The target is a type 11 methyltransferase from Acidimicrobiales, or possibly one domain of it. Its site is a largely hydrophobic surface of helices and neighboring loops, bordered by arginines.

Target sequence: MGFYANRVLPPIIDRVLSTGHIKKHRSHVVPGASGTVVELGFGTGTNLEFYDPEAVTEVLAVDPATGARNRAAARISDFARPVRWVALDGERLPLEDASVDTVVAAFTLCTIPDVEAALAEARRVLKPSGQFRYLEHGLHPDPKVAVWQRRIEPVWKVLAGGCHLTRDADELVRAAGFDLVESEHHSMPGPRFSTALYEGVAIPA

Starting minibinder, 66 residues: NEPLAREVEQLIEELIANEKDSEFKEIAKGALRLFRRIKATVTDAEAEDFRDTLAAFRALARELQQ

The predicted pose of the binder on its target:
Amino acid sequence: MGFYANRVLPPIIDRVLSTGHIKKHRSHVVPGASGTVVELGFGTGTNLEFYDPEAVTEVLAVDPATGARNRAAARISDFARPVRWVALDGERLPLEDASVDTVVAAFTLCTIPDVEAALAEARRVLKPSGQFRYLEHGLHPDPKVAVWQRRIEPVWKVLAGGCHLTRDADELVRAAGFDLVESEHHSMPGPRFSTALYEGVAIPA
Amino acid sequence: NEPLAREVEQLIEELIANEKDSEFKEIAKGALRLFRRIKATVTDAEAEDFRDTLAAFRALARELQQ
Repeated sequence: MGFYANRVLPPIIDRVLSTGHIKKHRSHVVPGASGTVVELGFGTGTNLEFYDPEAVTEVLAVDPATGARNRAAARISDFARPVRWVALDGERLPLEDASVDTVVAAFTLCTIPDVEAALAEARRVLKPSGQFRYLEHGLHPDPKVAVWQRRIEPVWKVLAGGCHLTRDADELVRAAGFDLVESEHHSMPGPRFSTALYEGVAIPA
Repeated sequence: NEPLAREVEQLIEELIANEKDSEFKEIAKGALRLFRRIKATVTDAEAEDFRDTLAAFRALARELQQ
């Protein structure tokens, strides 16, 4: 995660990602997490309200935006289980192989510069019985919209903090050595270039 | 369209002018050149997507000011 992510990953992203429509989709993905959870792109902790405290032992938070920690404090205090900040960088996790039960990523794979390295780390730290659970926006299924996404992506990245419009989360996760056990595609409200939503649950292949 | 497009250009120009990091500055200059080319070459078939994109860019800029 580069300098740009730290300058532009502001509370604005938190507000946009806290809408009722997005909360509905978080409620499809996040409650299935269990055990020791690594959350990539923890941000201000908007997923915390969706974890099942009966299922989760602790949350290991990964986010390069240290300014978000103050904004997360209230949510962390309200959560029934420990939350620990373990890394700034999902591309290099200070965790042992096969040590965690769940990795969660919500609206994070689109902004990580070396997304392949981050997914390799997620694969490495997950137990063989573990799950990778994700909620991401990205490449649109309509080829005409996808062409437009490619045209505007370099401008969008500057304005939106490094967000890639053209990443296919399912293909990225599969290429990293996961089998997709659940995969759903949805359409969010908004401009067509921003409406594609990927919900997935994957296990180590 | 033209007033919104000018607002987006101005946003990118301000990012370039105010940025101290030379790597980000060069990336933003490339984005400005690309945006100007898109503006000059948008087709009738792309016009609605372009208009919606401009509106989204302006909305994002407004949130960044807060």

At the start, binder helices 2 and 3 cover the target from Trp148 to Leu159, and the end of helix 3 reaches target Ile12. Every structure and outcome here is a computed view of the interface, and none is a laboratory measurement. Each round edits the parent sequence, the best design up to that point, and is judged against it.

## Round 1: Phe35Leu + Thr53Ser

Binder Phe35 rests on target Val155, while binder Thr53 hydrogen-bonds to target Trp148 and touches Ile152 and Phe193. Is the Phe35Leu + Thr53Ser variant predicted to retain less affinity than the parent sequence?

Result: Yes, it is predicted to retain less, and its placement is uncertain. Both edits trim nonpolar surface, which may loosen the fit.

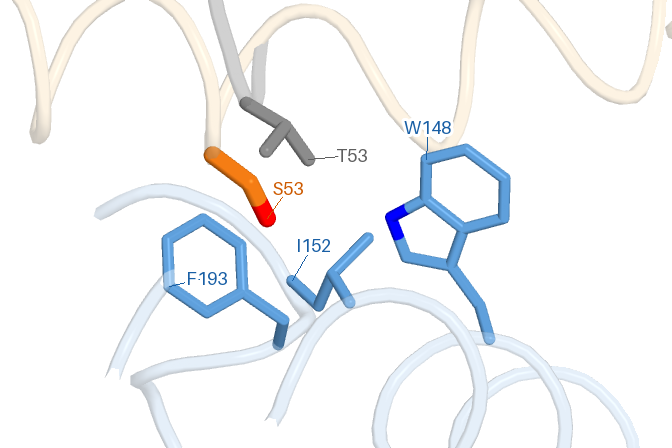
Thr53Ser is shown near target Trp148, Ile152 and Phe193, with the old side chain gray, the new one orange and target residues blue. Throughout, dashed lines are the polar contacts of just the one model drawn; only those that persist from model to model count as bonds in the text.

## Round 2: Ile27Glu + Phe50Tyr

Binder Ile27, in helix 2, grazes target Tyr4 and Val158. Binder Phe50, in helix 3, lies against target Trp148. Is Ile27Glu + Phe50Tyr tolerated without loss of predicted affinity?

Result: Yes, and predicted affinity even improves, so this becomes the parent sequence. Binder Glu27 still grazes target Val158, and Tyr50 stays against target Trp148. Elsewhere, binder Leu15 and Leu64 gain target Tyr4 and binder Phe24 gains target Val158, while binder Leu60 leaves target Trp156 and Ala160. The binder may be settling differently, though neither edit can be credited alone.

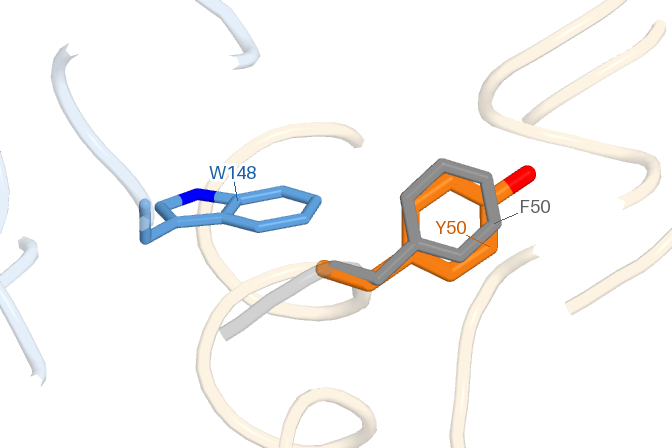
Phe50Tyr is shown beside target Trp148.

## Round 3: Leu15Asp + Leu64Ile

Binder Leu15, in helix 1, contacts target Tyr4. Binder Leu64, near the end of helix 3, meets target Tyr4, Val8 and Ile12. Is the Leu15Asp + Leu64Ile variant predicted to bind more strongly?

Result: No, it is predicted to bind far more weakly, with no reliable arrangement on the target. Aspartate probably puts a charge in greasy surroundings, and isoleucine, branched near the backbone, may fit differently from leucine.

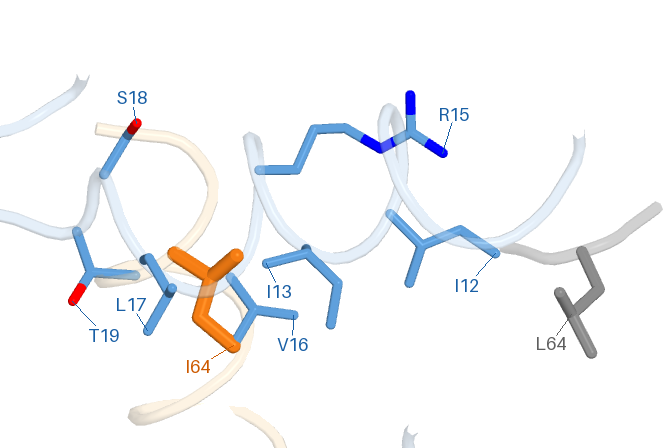
Leu64Ile is shown near target Ile12, Ile13 and Arg15.

## Round 4: Asp49Ala + Leu64Phe

In helix 3, binder Asp49 touches target Trp148 and forms a salt bridge with target Arg192. Binder Leu64 sits against target Tyr4, Val8 and Ile12. Is Asp49Ala + Leu64Phe expected to increase affinity?

Result: No; little change is expected, and the parent sequence stays. Binder Ala49 keeps target Trp148 without the bridge, Phe64 keeps target Tyr4 and Val8 but loses Ile12, and binder Leu60 regains target Trp156. The bridge seems dispensable, unless the other edit compensates.

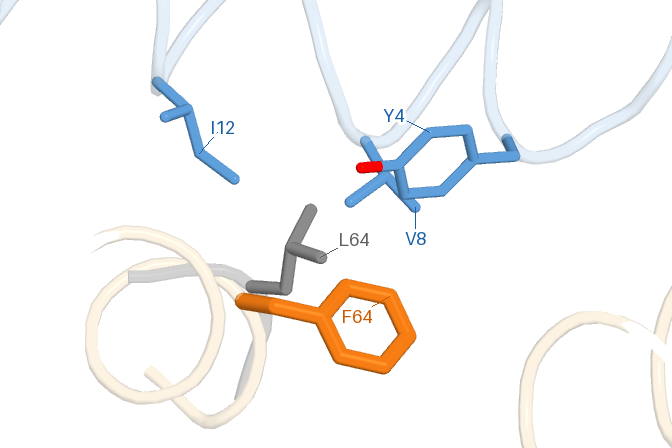
Leu64Phe is shown with target Tyr4, Val8 and Ile12.

## Round 5: Ile12Tyr + Leu15Trp + Glu27Phe

The binder's own Ile12, in helix 1, brushes target Val155 and Leu159. Its Leu15 meets target Tyr4, and its Glu27 skims target Val158. Judge the Ile12Tyr + Leu15Trp + Glu27Phe variant: does predicted binding drop?

Result: Yes, predicted binding drops sharply, and no clear complex emerges. Three new aromatic side chains may crowd the binder's helices or the interface.

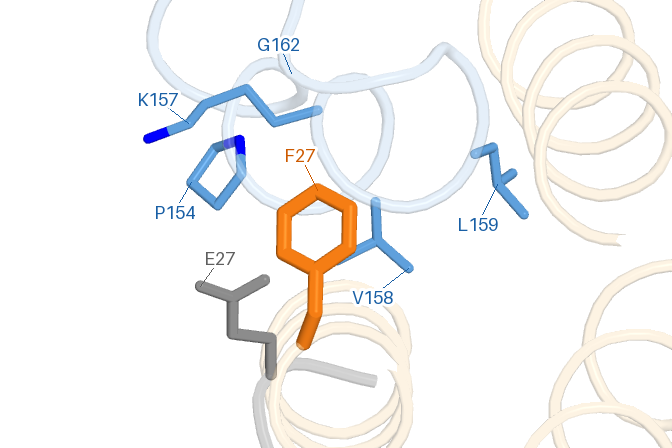
Glu27Phe is shown near target Pro154, Lys157 and Val158.

## Round 6: Ile38Trp + Thr41Trp

In helix 2, binder Ile38 nestles among target Trp148, Arg151 and Ile152, and binder Thr41 hydrogen-bonds to that arginine. Is the Ile38Trp + Thr41Trp variant predicted to retain less affinity?

Result: Yes, it is predicted to retain far less and cannot be placed reliably. This close-fitting patch probably lacks room for two tryptophans, and the threonine hydroxyl is gone too.

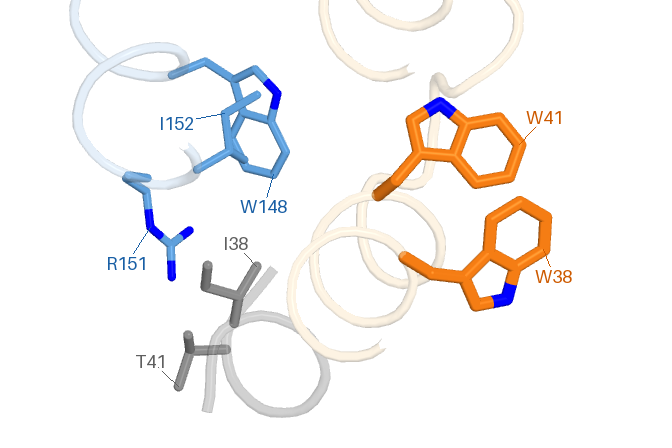
Ile38Trp + Thr41Trp is shown with target Trp148, Arg151 and Ile152.

## Round 7: Glu46Tyr + Asp49Trp

Binder Glu46 and Asp49 both touch target Trp148 from helix 3, pairing with target Arg151 and Arg192 respectively. Is Glu46Tyr + Asp49Trp tolerated without loss of modelled affinity?

Result: No, much of the modelled affinity is lost, along with any definite placement. Since round 4 gives up the Arg192 bridge at no net cost, added bulk or loss of the Arg151 pairing is the likelier cause.

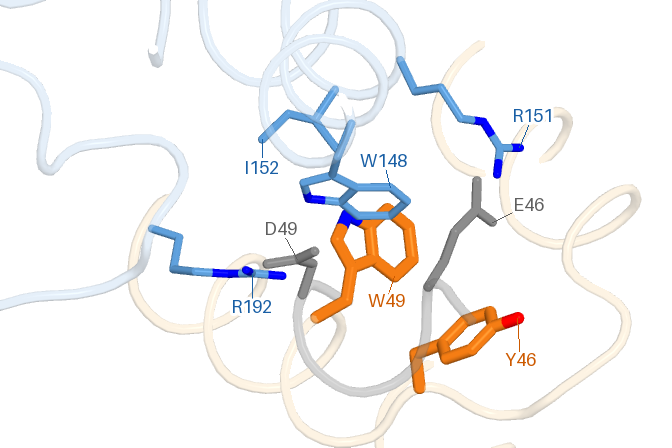
Glu46Tyr + Asp49Trp is shown with target Trp148, Arg151 and Arg192.

## Round 8: Phe24Met + Leu34Ala + Thr53Ser

In helix 2, binder Phe24 contacts target Val158, and binder Leu34 covers target Pro154 and Val155. Binder Thr53 hydrogen-bonds to target Trp148 and touches Ile152 and Phe193. Is the Phe24Met + Leu34Ala + Thr53Ser variant predicted to bind more strongly?

Result: No, predicted binding is far weaker, and the new contacts are uncertain. Thr53Ser also features in the round 1 loss, suggesting that threonine's methyl group matters, although neither round isolates it.

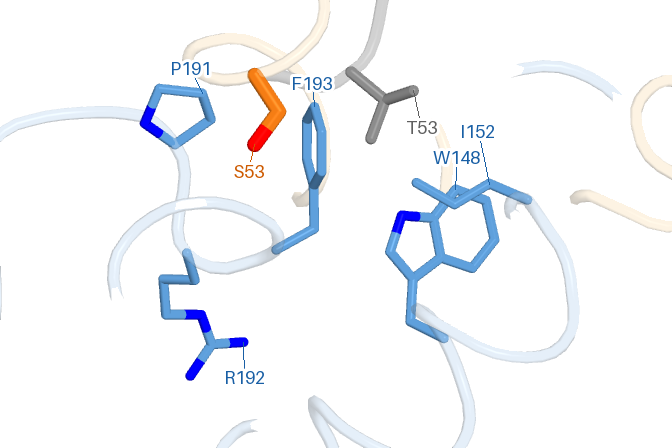
Thr53Ser is shown among target Trp148, Ile152, Pro191 and Phe193.

## Round 9: Ile12Gln + Ile38Arg + Glu63Gly

Binder Ile12 lightly contacts target Val155 and Leu159, and binder Ile38 fits against target Trp148, Arg151 and Ile152. Binder Glu63, in helix 3, touches target Ile12 and pairs with target Arg15. Is Ile12Gln + Ile38Arg + Glu63Gly expected to increase affinity?

Result: No; a large decrease is expected, with the complex poorly defined. The new arginine may repel target Arg151, glycine tends to destabilize helices, and glutamine could weaken hydrophobic packing.

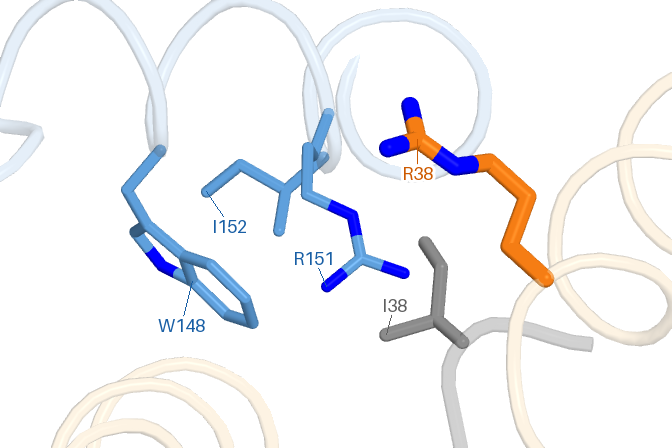
Ile38Arg is shown with target Trp148, Arg151 and Ile152.

## Round 10: Asp21Ala + Asp49Pro + Ala56Ile

Binder Asp21, in a loop, just reaches target Met1 and Gly2. In helix 3, binder Asp49 engages target Trp148 and Arg192, and binder Ala56 meets target Phe193. Judge the Asp21Ala + Asp49Pro + Ala56Ile variant: does computed binding drop?

Result: Yes, computed binding drops steeply, leaving no trustworthy placement. Proline lacks the backbone hydrogen-bond donor a helix needs and may distort helix 3. Isoleucine could also crowd target Phe193.

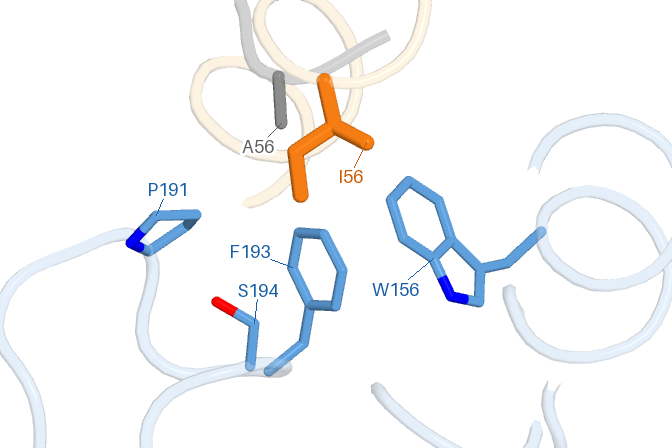
Ala56Ile is shown near target Trp156, Pro191 and Phe193.

## Round 11: Val42Met + Glu46Ile

Binder Val42, in the loop after helix 2, grazes target Arg151. Binder Glu46 forms a salt bridge with that arginine and touches target Trp148. Is the Val42Met + Glu46Ile variant predicted to retain less affinity?

Result: Yes, far less is predicted, and the binder's position is unresolved. As in round 7, removing the acid at position 46 accompanies a large loss. Its charge pairing may matter, though methionine could contribute.

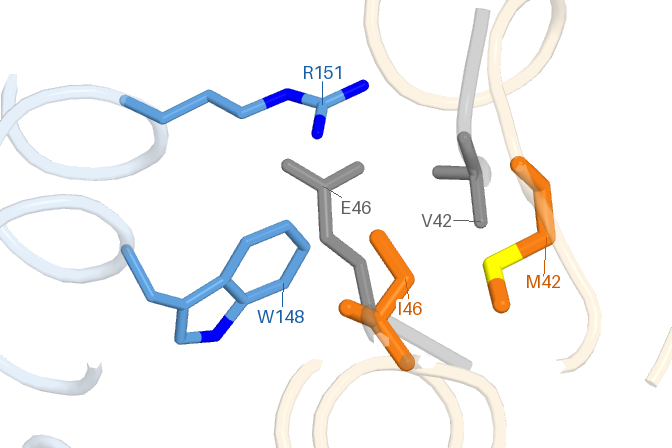
Val42Met + Glu46Ile is shown beside target Trp148 and Arg151.

## Round 12: Ile12Phe + Asp49Glu

Binder Ile12 sits at the edge of target Val155 and Leu159, while binder Asp49 touches target Trp148 and pairs with Arg192. Is Ile12Phe + Asp49Glu tolerated without loss of predicted affinity?

Result: No, predicted affinity falls heavily, and no dependable complex appears. Glutamate preserves the charge, so suspicion leans toward binder position 12, also changed in rounds 5 and 9. Its isoleucine may support the binder's fold, since its faint target contacts explain little.

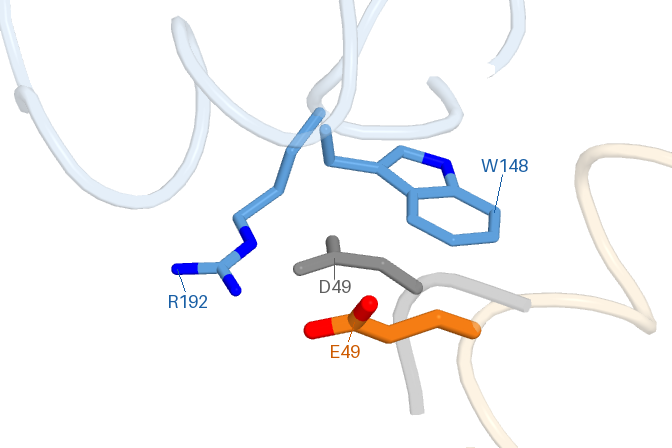
Asp49Glu is shown with target Trp148 and Arg192.

## Round 13: Tyr50Phe + Glu63Asp

Binder Tyr50 lies against target Trp148. Binder Glu63 touches target Ile12 and forms a salt bridge with Arg15. Is the Tyr50Phe + Glu63Asp variant predicted to bind more strongly?

Result: Yes, it is predicted to bind far more strongly and becomes the parent sequence. Binder Phe50 keeps target Trp148. Binder Asp63 leaves target Arg15, contacts Pro10, Pro11 and Ile12, and hydrogen-bonds to the backbone of that isoleucine.

Binder Glu19 and Phe24 also gain target Arg7, and binder Asp52 reaches target Pro191, while binder Leu11, Leu15 and Leu34 shed hydrophobic contacts. The backbone bond may anchor helix 3, but the two edits' effects cannot be separated.

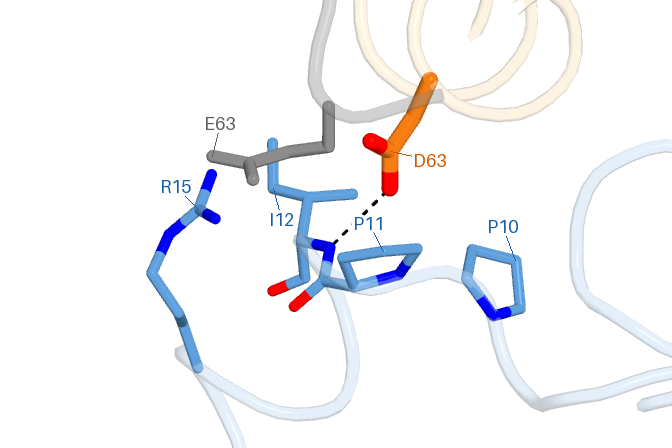
Glu63Asp is shown with target Pro10, Pro11, Ile12 and Arg15.

## Round 14: Phe24Ile + Asp52Asn

Binder Phe24 now spans target Tyr4, Arg7 and Val158, and binder Asp52, in helix 3, touches target Pro191. Is Phe24Ile + Asp52Asn expected to increase affinity?

Result: No; a large decrease is expected. Binder Ile24 reaches only target Gly2, while Asn52 keeps target Pro191. Binder Leu34 and Phe35 gain target Val155 and binder Thr53 gains target Phe193, but binder Asp63 loses target Pro10. Isoleucine's branched shape or the missing charge may be responsible; the contacts do not settle it.

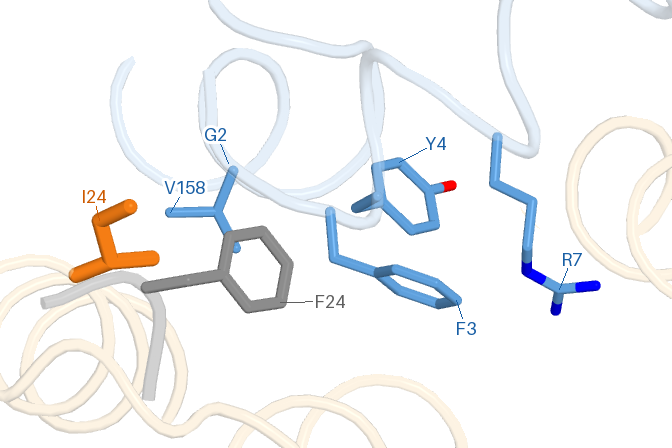
Phe24Ile is shown near target Gly2, Tyr4, Arg7 and Val158.

## Round 15: Glu19Ala + Phe24Arg + Phe50Tyr

Binder Glu19, in a loop, pairs with target Arg7. Binder Phe24 contacts target Tyr4, Arg7 and Val158, and binder Phe50 meets target Trp148. Judge the Glu19Ala + Phe24Arg + Phe50Tyr variant: does predicted binding drop?

Result: No, predicted binding holds about steady, and the parent sequence stays. Binder Ala19 has no lasting contact, Arg24 finds target Phe3, and Tyr50 keeps target Trp148. Binder Ile38 and Asp63 lose target Trp148 and Pro10 respectively. Neither the Arg7 bridge nor a ring at position 24 seems essential, perhaps because arginine's flexible chain offers alternative packing.

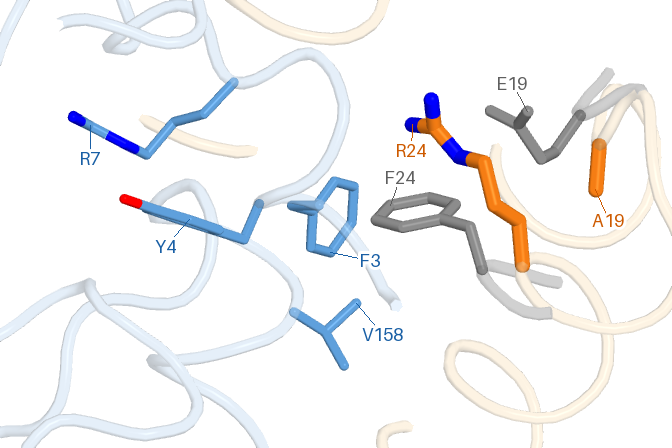
Glu19Ala + Phe24Arg is shown with target Phe3, Tyr4, Arg7 and Val158.

## Round 16: Ala28Leu + Leu34Ala + Asp63Glu

In helix 2, binder Ala28 hardly reaches target Val158, and binder Leu34 rests on target Pro154. Binder Asp63 contacts target Pro10, Pro11 and Ile12, bonding to the Ile12 backbone. Is the Ala28Leu + Leu34Ala + Asp63Glu variant predicted to retain less affinity?

Result: No, it is predicted to hold more, and all three edits are kept. Binder Leu28 presses against target Val158, while Ala34 only brushes target Pro154 and Val155. Binder Glu63 retains target Pro11, Ile12 and the backbone bond. Binder Glu27 closes on target Val158 and binder Val42 on target Trp148, as binder Glu19 and Phe24 release target Arg7. Fuller coverage of Val158 plausibly helps, though no edit is isolated.

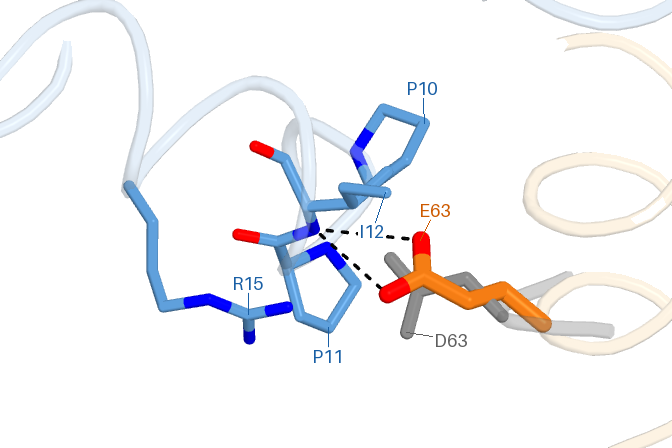
Asp63Glu is shown with target Pro10, Pro11, Ile12 and Arg15.

## What the target wants

The round 16 variant is the best overall, predicted to bind far better than the start through a confidently modelled interface. Positions 50 and 63 are back to their starting residues, so the net change is Ile27Glu + Ala28Leu + Leu34Ala.

Final sequence: NEPLAREVEQLIEELIANEKDSEFKEELKGALRAFRRIKATVTDAEAEDFRDTLAAFRALARELQQ

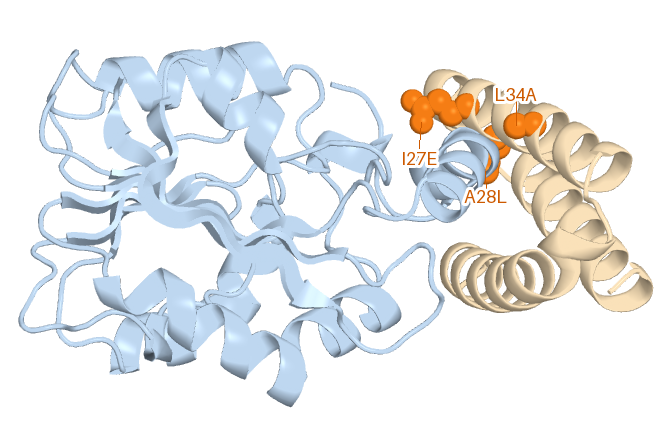
The final complex shows the target in pale blue and the binder in pale orange, with side chains that differ from the start as orange spheres.

The predictions favor a closely fitted hydrophobic center. Binder Phe24, Leu28, Ala31 and the side chain of Glu27 surround target Val158, while binder Phe57, Leu60 and Leu64 together cover target Val155, Trp156 and Leu159. Around target Trp148, they favor a binder with moderately sized Ile38 and Val42 and an aromatic ring at position 50.

The favored polar groups are small hydroxyls and well-placed acids. Binder Thr53 bonds to target Trp148, binder Thr41 and Glu46 engage target Arg151, and either acid at binder position 63 can reach the target Ile12 backbone. Salt bridges to target Arg7, Arg15 and Arg192 look more negotiable.

The predictions disfavor variants that crowd target Trp148, bring positive charge near target Arg151, put proline or glycine in helix 3, or replace binder Ile12, Leu15, Glu46 or Thr53. Because every round combines edits, each of these preferences remains an inference.